# Mutating a minibinder against a DDE domain-containing protein

The target is a DDE domain-containing protein from Candidatus Calditenuaceae archaeon HR02.

Target sequence: MFMGFLDGLRTPVPVVLYALFLIDDTEVRLGGSSAWFFIAYEPLERKILGMWLSWTRNQLVVERFLRELVRRFGRHPVYADGGSHYLAACKSLGLEHRV

Starting binder: SEEEEIEEELEEAAEELIDAINEIVEEAEESSDSDPKEVLKKVKKKVAKPLAKLVKKFGSKLNPKDILSKLAKLLNKKLPESNDVEFPIDLDDD

Folding the sequences together gives this model.
């Protein structure tokens, strides 16, 4: 456990981004189809933590996005809309979901 | 070649997107009372419109999914050079 903090880790990585994940998504219309752009922002550090393009907008995509955020930045409350995919993904990962 | 020209335009688009995102975050850093939801709204607008334009421009030459996959790979390659984005873009192309 201790030695497995990061891939190729030689020392523990300090958690520098504490507080919350502010997450949103938007449709990118591509003529006859759509893609979905996801973004995570940390407003206290004022940093964009991640961006994700997906062909689908569902619980699995949100879980994948959140899992990468948690891996890099630790577990924090998730602020997103009340969509069922965010609620379900947060429940699946044991993250606090705030609207 | 036509493919080489498309790759160059995609690289320019990727750099412009990264620069636009950095500018939005830098503006927010300069203001102590910036609204986090407005920052997200600006980034979404700065990303969604240019992506749609690129697909429209090259959509007769390439499949839209191929255009976005190429752009996502370019953004993932270039994002480590940015101070304002900590996490690379990754397109789920399955």

All structures and binding effects described here are computed, not measured.

## The second helix and the tail

What does Val39Trp/Leu40Ala/Asn83Asp/Asp92Lys do to the starting binder?

Result: Predicted binding is much weaker, and the mutant cannot be placed reliably. In the second helix, Val39 rests on target Tyr41, and Leu40 on target Leu22, Ile39 and Tyr41. Alanine may leave that greasy patch exposed, while Lys92 puts a positive charge where aspartate paired with target Arg64.

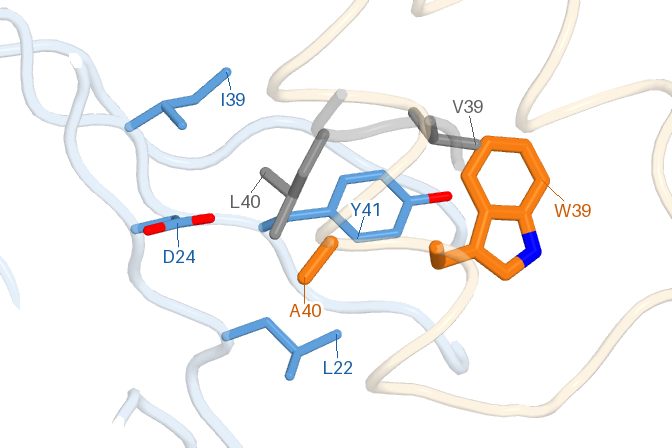
Leu40Ala and Val39Trp near target Leu22, Ile39 and Tyr41, with old side chains gray, new ones orange and target residues blue. In every panel, a dashed line is a polar contact in that particular model; the text goes by what most predictions agree on, which may be fewer bonds.

How does Pro36Met/Phe87Gln compare with the incumbent, the best design so far?

Result: It underperforms in silico, with no dependable pose. The original Pro36 touches target Tyr41 and Pro43, and the tail's Phe87 nestles among target Leu49, Trp52 and Phe65. Polar glutamine probably suits that hydrophobic site poorly, though either mutation could be responsible.

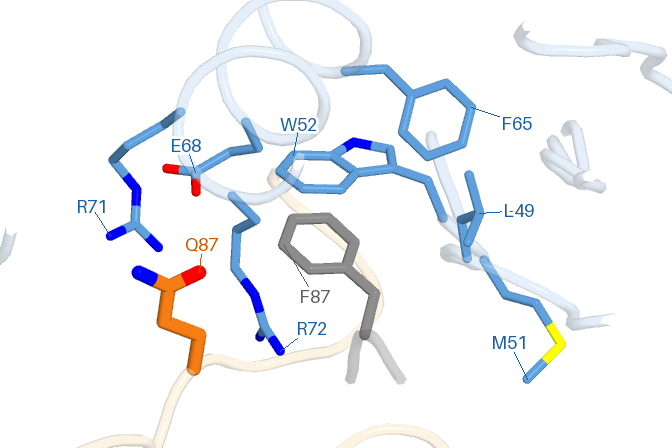
Phe87Gln, overlaid on the earlier pose, near target Leu49, Trp52 and Phe65.

What follows from Pro36Ala/Lys44Arg/Phe87Val/Asp94Phe?

Result: The modelled interaction gets far weaker, and its geometry is uncertain. Valine is hydrophobic but may be too small to replace the Phe87 ring. The mutations also affect the Pro36 contacts and Lys44's salt bridge with target Asp24, so the blame cannot be assigned.

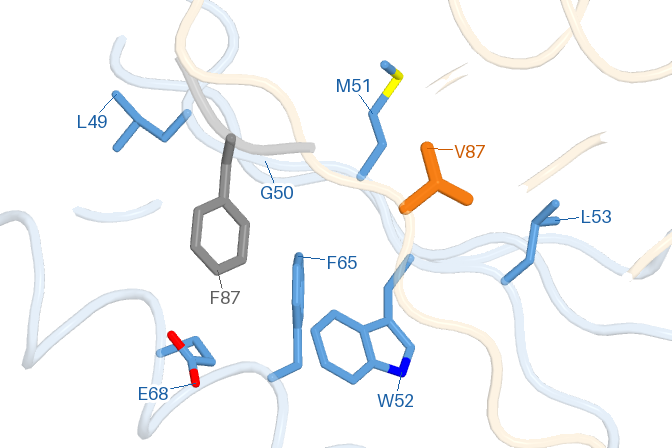
Phe87Val, overlaid on the earlier pose, near target Leu49, Trp52 and Phe65.

## Around target Ile48

What does Asn83Leu do on its own, in the third helix?

Result: Predicted binding is stronger, and this mutant becomes the incumbent. Asparagine grazes target Lys47, and leucine only grazes target Ile48, so direct contact explains little. The gain may come from the shifted pose: binder Glu29 leaves target Arg46 to lie against Lys47 and hydrogen-bond to the Ile48 backbone, while binder Leu40 reaches target Asp24.

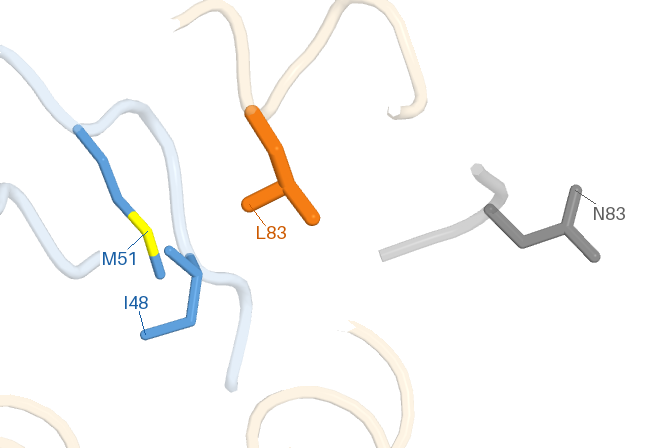
Asn83Leu near target Ile48 and Met51, with the old binder overlaid on the new pose.

With Leu83 in place, how does Glu29Asp/Val85Phe/Glu86Tyr/Ile89Leu fare?

Result: It underperforms badly in silico. Phe85 gains contact with target Met51 and Leu89 with target Leu53, while Tyr86 removes a negative charge from beside target Glu68. However, the shorter Asp29 loses the grip on target Lys47 and Ile48, which may outweigh those gains.

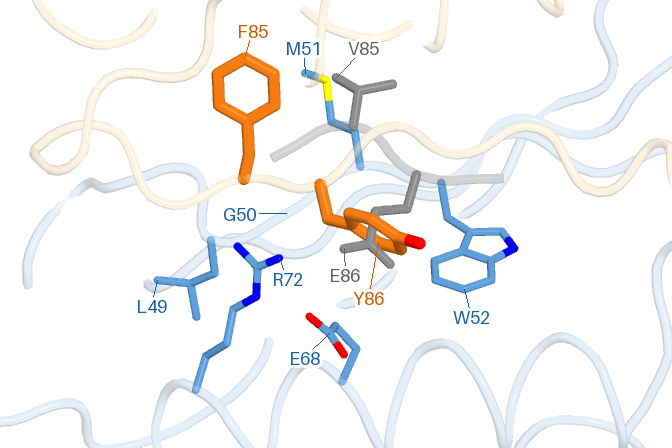
Glu86Tyr and Val85Phe near target Met51, Glu68 and Arg72, with the old binder overlaid on the new pose.

What is the effect of Ile21Tyr/Glu81Tyr?

Result: Predicted binding is far weaker. Position 21, in the first helix, leaves target Met51, and both tyrosines settle against target Ile48. The pose shifts, and binder Val25 and Glu29 lose their hold on that isoleucine, suggesting that the bulky rings crowd them out.

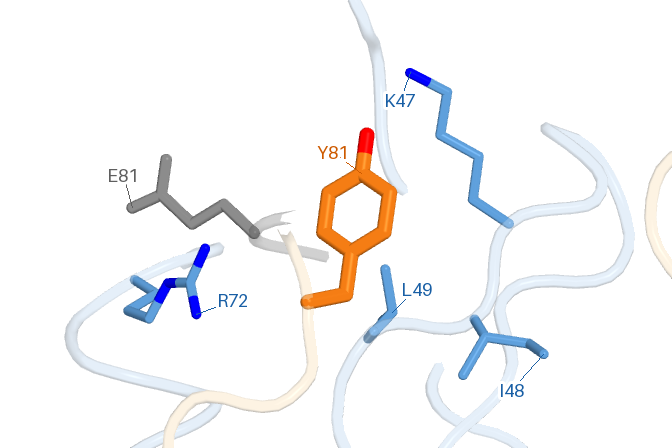
Glu81Tyr near target Lys47 and Ile48, with the old binder overlaid on the new pose.

## Across the target's strands

How does the binder respond to Glu29Tyr/Val39Ile/Leu51Ala/Ala52Val?

Result: The modelled interaction gets much weaker, in a different pose. Val52 reaches target Val28, Leu30 and Leu53, but position 51 trades target Val28 and Leu53 for Phe37. Ile39 loses target Tyr41, and Tyr29 moves to target Arg46. Redistributing bulk along the second helix may spoil its fit.

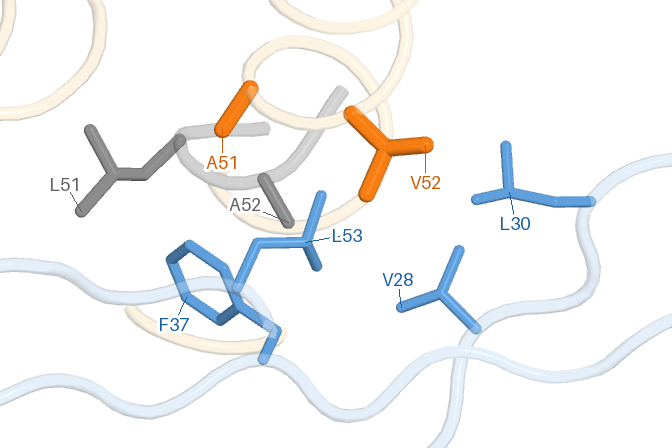
Ala52Val and Leu51Ala near target Val28, Leu30, Phe37 and Leu53, with the old binder overlaid on the new pose.

What happens with Ala48Val/Lys65Arg?

Result: This mutant outperforms the incumbent in silico and replaces it. Where alanine hardly reaches target Thr26 and Val28, valine presses against both and against Phe37, plausibly filling a gap beneath the second helix. Arg65 lies on target Trp55 as lysine did. Valine makes the more visible change, but neither mutation is tested alone.

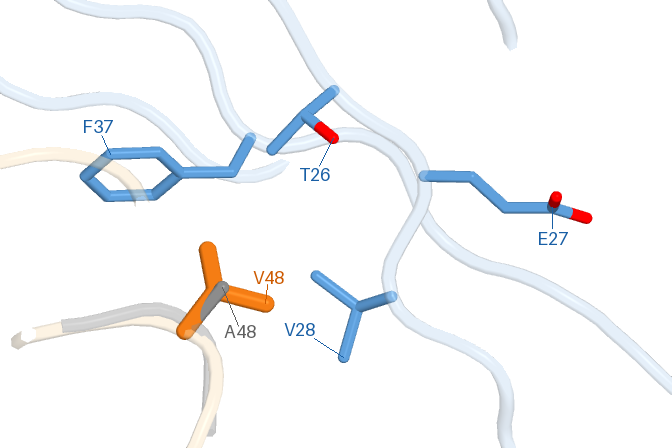
Ala48Val beside target Thr26, Val28 and Phe37.

On this background, what does Glu29Lys/Glu30Pro/Leu40Met/Asp90Ser do?

Result: Predicted binding is much weaker. Met40 keeps leucine's partners, but Ser90 gives up a salt bridge with target Arg64 and a backbone hydrogen bond with target Leu53. Lys29 loses target Lys47 and Ile48, perhaps through charge repulsion, and Pro30 may strain the first helix.

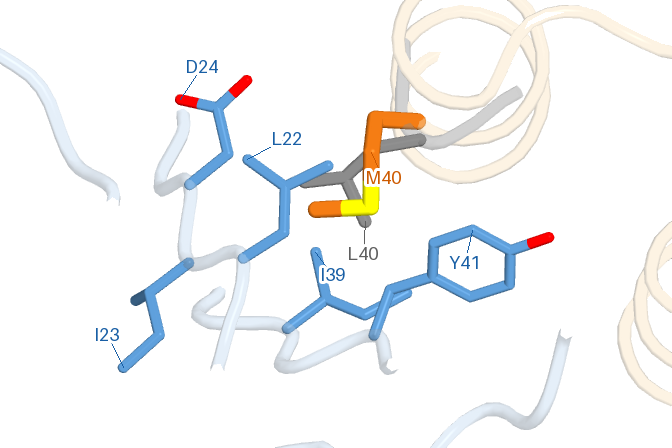
Leu40Met beside target Leu22, Asp24, Ile39 and Tyr41.

Where does Glu29Asp/Leu40Phe/Val43Ile/Leu91Tyr rank?

Result: It underperforms by a wide margin in silico. Phe40 covers the same patch as leucine, and Ile43 adds target Ile48. Yet Asp29 turns to target Arg46, Tyr91 leaves target Ser54 and Trp55 for Val61 and Arg64, and binder Asp90 loses its backbone bond to target Leu53. The extra bulk apparently cannot offset these rearrangements.

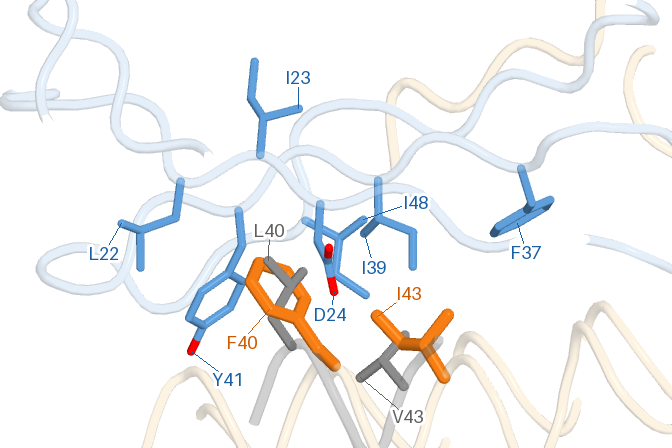
Leu40Phe and Val43Ile near target Leu22, Ile39, Tyr41 and Ile48.

What comes of Glu29Arg/Leu40Met/Leu68Lys/Asp92Asn?

Result: The modelled interaction gets far weaker. Arg29 hydrogen-bonds to target Arg46 but brings a like charge close to target Lys47. Lys68 keeps target Trp55 and loses Leu30, a hydrophobic neighbor probably better served by leucine. As the pose shifts, binder Val48 pulls away from target Val28 and Phe37.

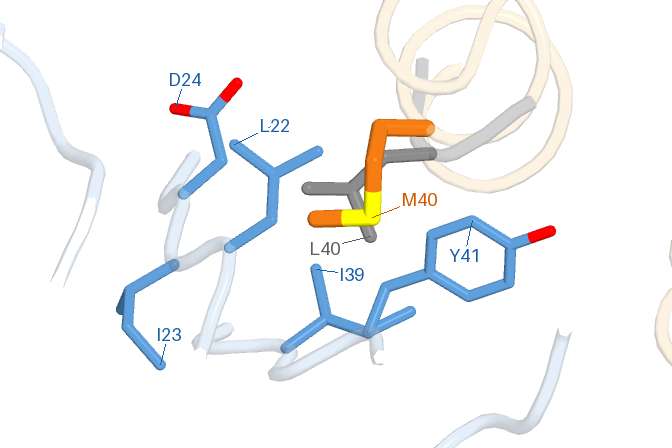
Leu40Met among target Leu22, Asp24, Ile39 and Tyr41.

How does Glu29Lys/Leu51Phe/Glu86Tyr/Leu91Tyr perform?

Result: Predicted binding is weaker. Tyr86 forfeits glutamate's salt bridge with target Arg72 and backbone bond with target Met51, and Lys29 moves to target Arg46. Phe51 swaps target Leu53 for Val28 and Leu30. Its ring may prop the helix up, since binder Val48 loses target Thr26, Val28 and Phe37 in the shifted pose.

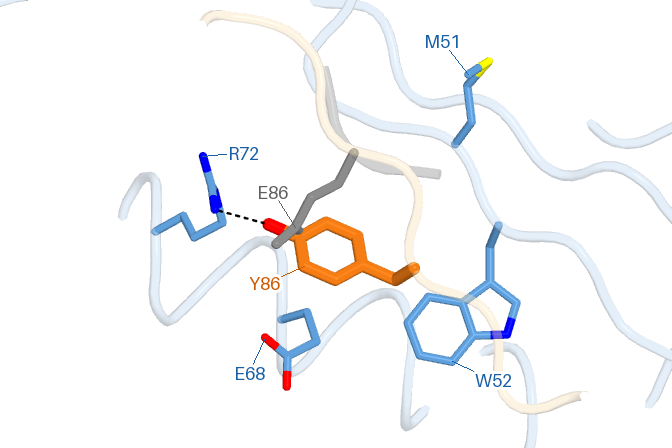
Glu86Tyr near target Met51, Glu68 and Arg72, with the old binder overlaid on the new pose.

## The first and third helices

What does the single mutation Ile21Ala do?

Result: The modelled interaction gets much weaker. Isoleucine rests on target Met51, which alanine scarcely reaches. Binder Glu29 also lets go of target Lys47 and Ile48, and binder Val48 of target Phe37, despite new tail contacts. With no other mutation involved, Ile21 clearly matters in the model, probably by bracing the first helix on the target.

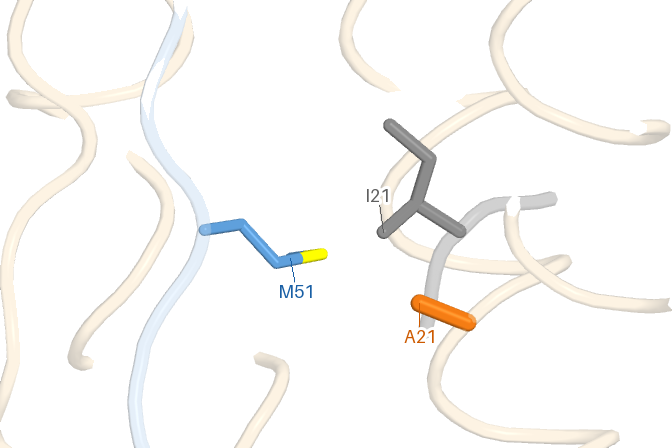
Ile21Ala beside target Met51.

What is the outcome of Arg65Asn/Leu68Trp/Asp90Trp/Leu91Thr?

Result: It heavily underperforms in silico. Trp68 moves from target Leu30 and Trp55 to Phe37, Met51 and Leu53, while Trp90 enters the site around target Trp52 and Phe65. The pose shifts, however, and the Arg65 contact with target Trp55, the Asp90 salt bridge and Glu29's hold all disappear. Accommodating the large rings may cost more than they contribute.

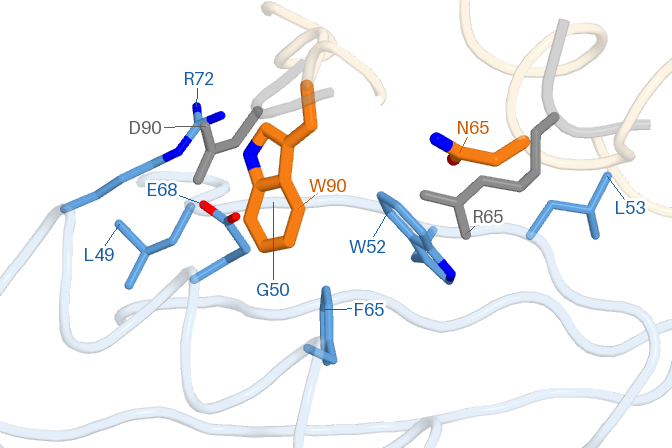
Asp90Trp and Arg65Asn near target Trp52, Leu53 and Phe65, with the old binder overlaid on the new pose.

What does Asn76Pro/Pro80Ala/Ile89Phe/Leu91Tyr bring?

Result: Predicted binding is stronger, and the mutant takes over as incumbent. Pro76 meets target Trp52, where asparagine had no steady partner, and Ala80 brushes target Arg72. Phe89 and Tyr91 give up the tail's contacts with target Leu53, Ser54 and Trp55. In the shifted pose, binder Ile18 gains target Met51, and binder Val25 gains target Tyr41 and Arg46, although Glu29 loses target Lys47 and Ile48. Moving the proline may reshape the third helix and reseat the binder, but no mutation is isolated.

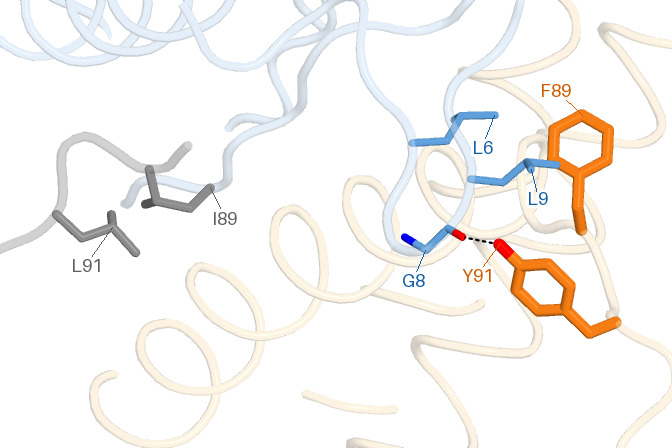
Leu91Tyr and Ile89Phe with target Leu6, Gly8 and Leu9, the old binder overlaid on the new pose.

From there, how does Val25Gly/Glu29Leu/Ser32Glu/Pro36Leu compare?

Result: Predicted binding is far weaker, and no credible pose emerges. Glycine removes the side chain lying against target Tyr41, Arg46 and Ile48, and may loosen the first helix. Replacing Glu29, next to target Arg46, and Pro36, against target Tyr41 and Pro43, could add to the loss.

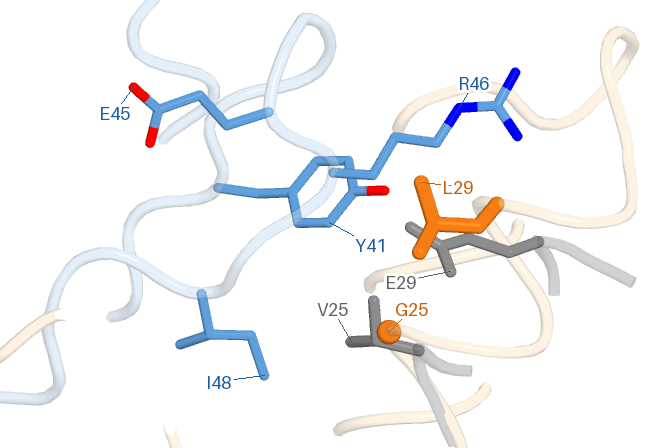
Val25Gly and Glu29Leu near target Tyr41, Arg46 and Ile48.

## What the target wants

The best design carries Ala48Val/Lys65Arg/Asn76Pro/Pro80Ala/Asn83Leu/Ile89Phe/Leu91Tyr. It far outperforms the starting binder in silico, with a confidently predicted interface.

Final binder: SEEEEIEEELEEAAEELIDAINEIVEEAEESSDSDPKEVLKKVKKKVVKPLAKLVKKFGSKLNPRDILSKLAKLLPKKLAESLDVEFPFDYDDD

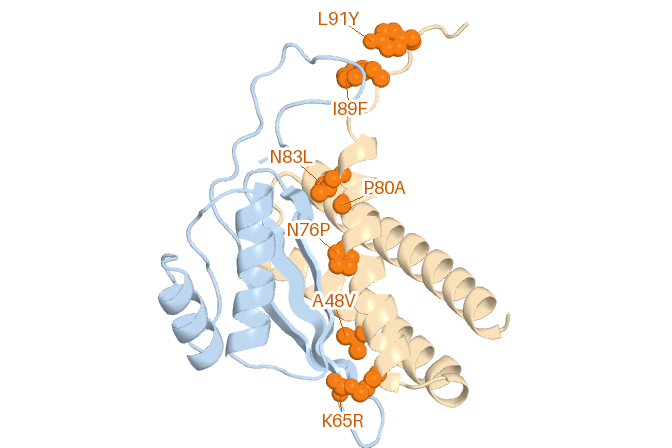
The final complex, with the target pale blue, the binder pale orange and side chains that differ from the start as orange spheres.

The predictions favor medium-sized hydrophobic side chains laid across the target's strands. In the first helix, binder Ile18 and Ile21 cover target Met51, and Val25 covers target Tyr41 and Ile48. In the second, Pro36, Val39, Leu40 and Val43 serve the patch around target Ile39 and Tyr41, while Val47, Leu51 and Val55 serve target Phe37, Val28 and Leu30. In the third, Leu68, Leu75, Pro76 and Leu79 span target Met51 to Trp55. Val48 and the tail make contacts in earlier poses but are not among the final pose's main contacts.

Complementary charges finish the modelled interface: binder Lys44 pairs with target Asp24, binder Glu86 with target Lys47, and binder Glu29 lies against target Arg46. Every mutant replacing Glu29 underperforms, though each carries other mutations too.

The predictions argue most directly against shrinking Ile21. Less certainly, they disfavor shrinking Val25 or Leu40, placing positive charge near target Arg46 and Lys47, and adding large rings at binder positions 21, 51 or 68, where new contacts come with the loss of existing ones.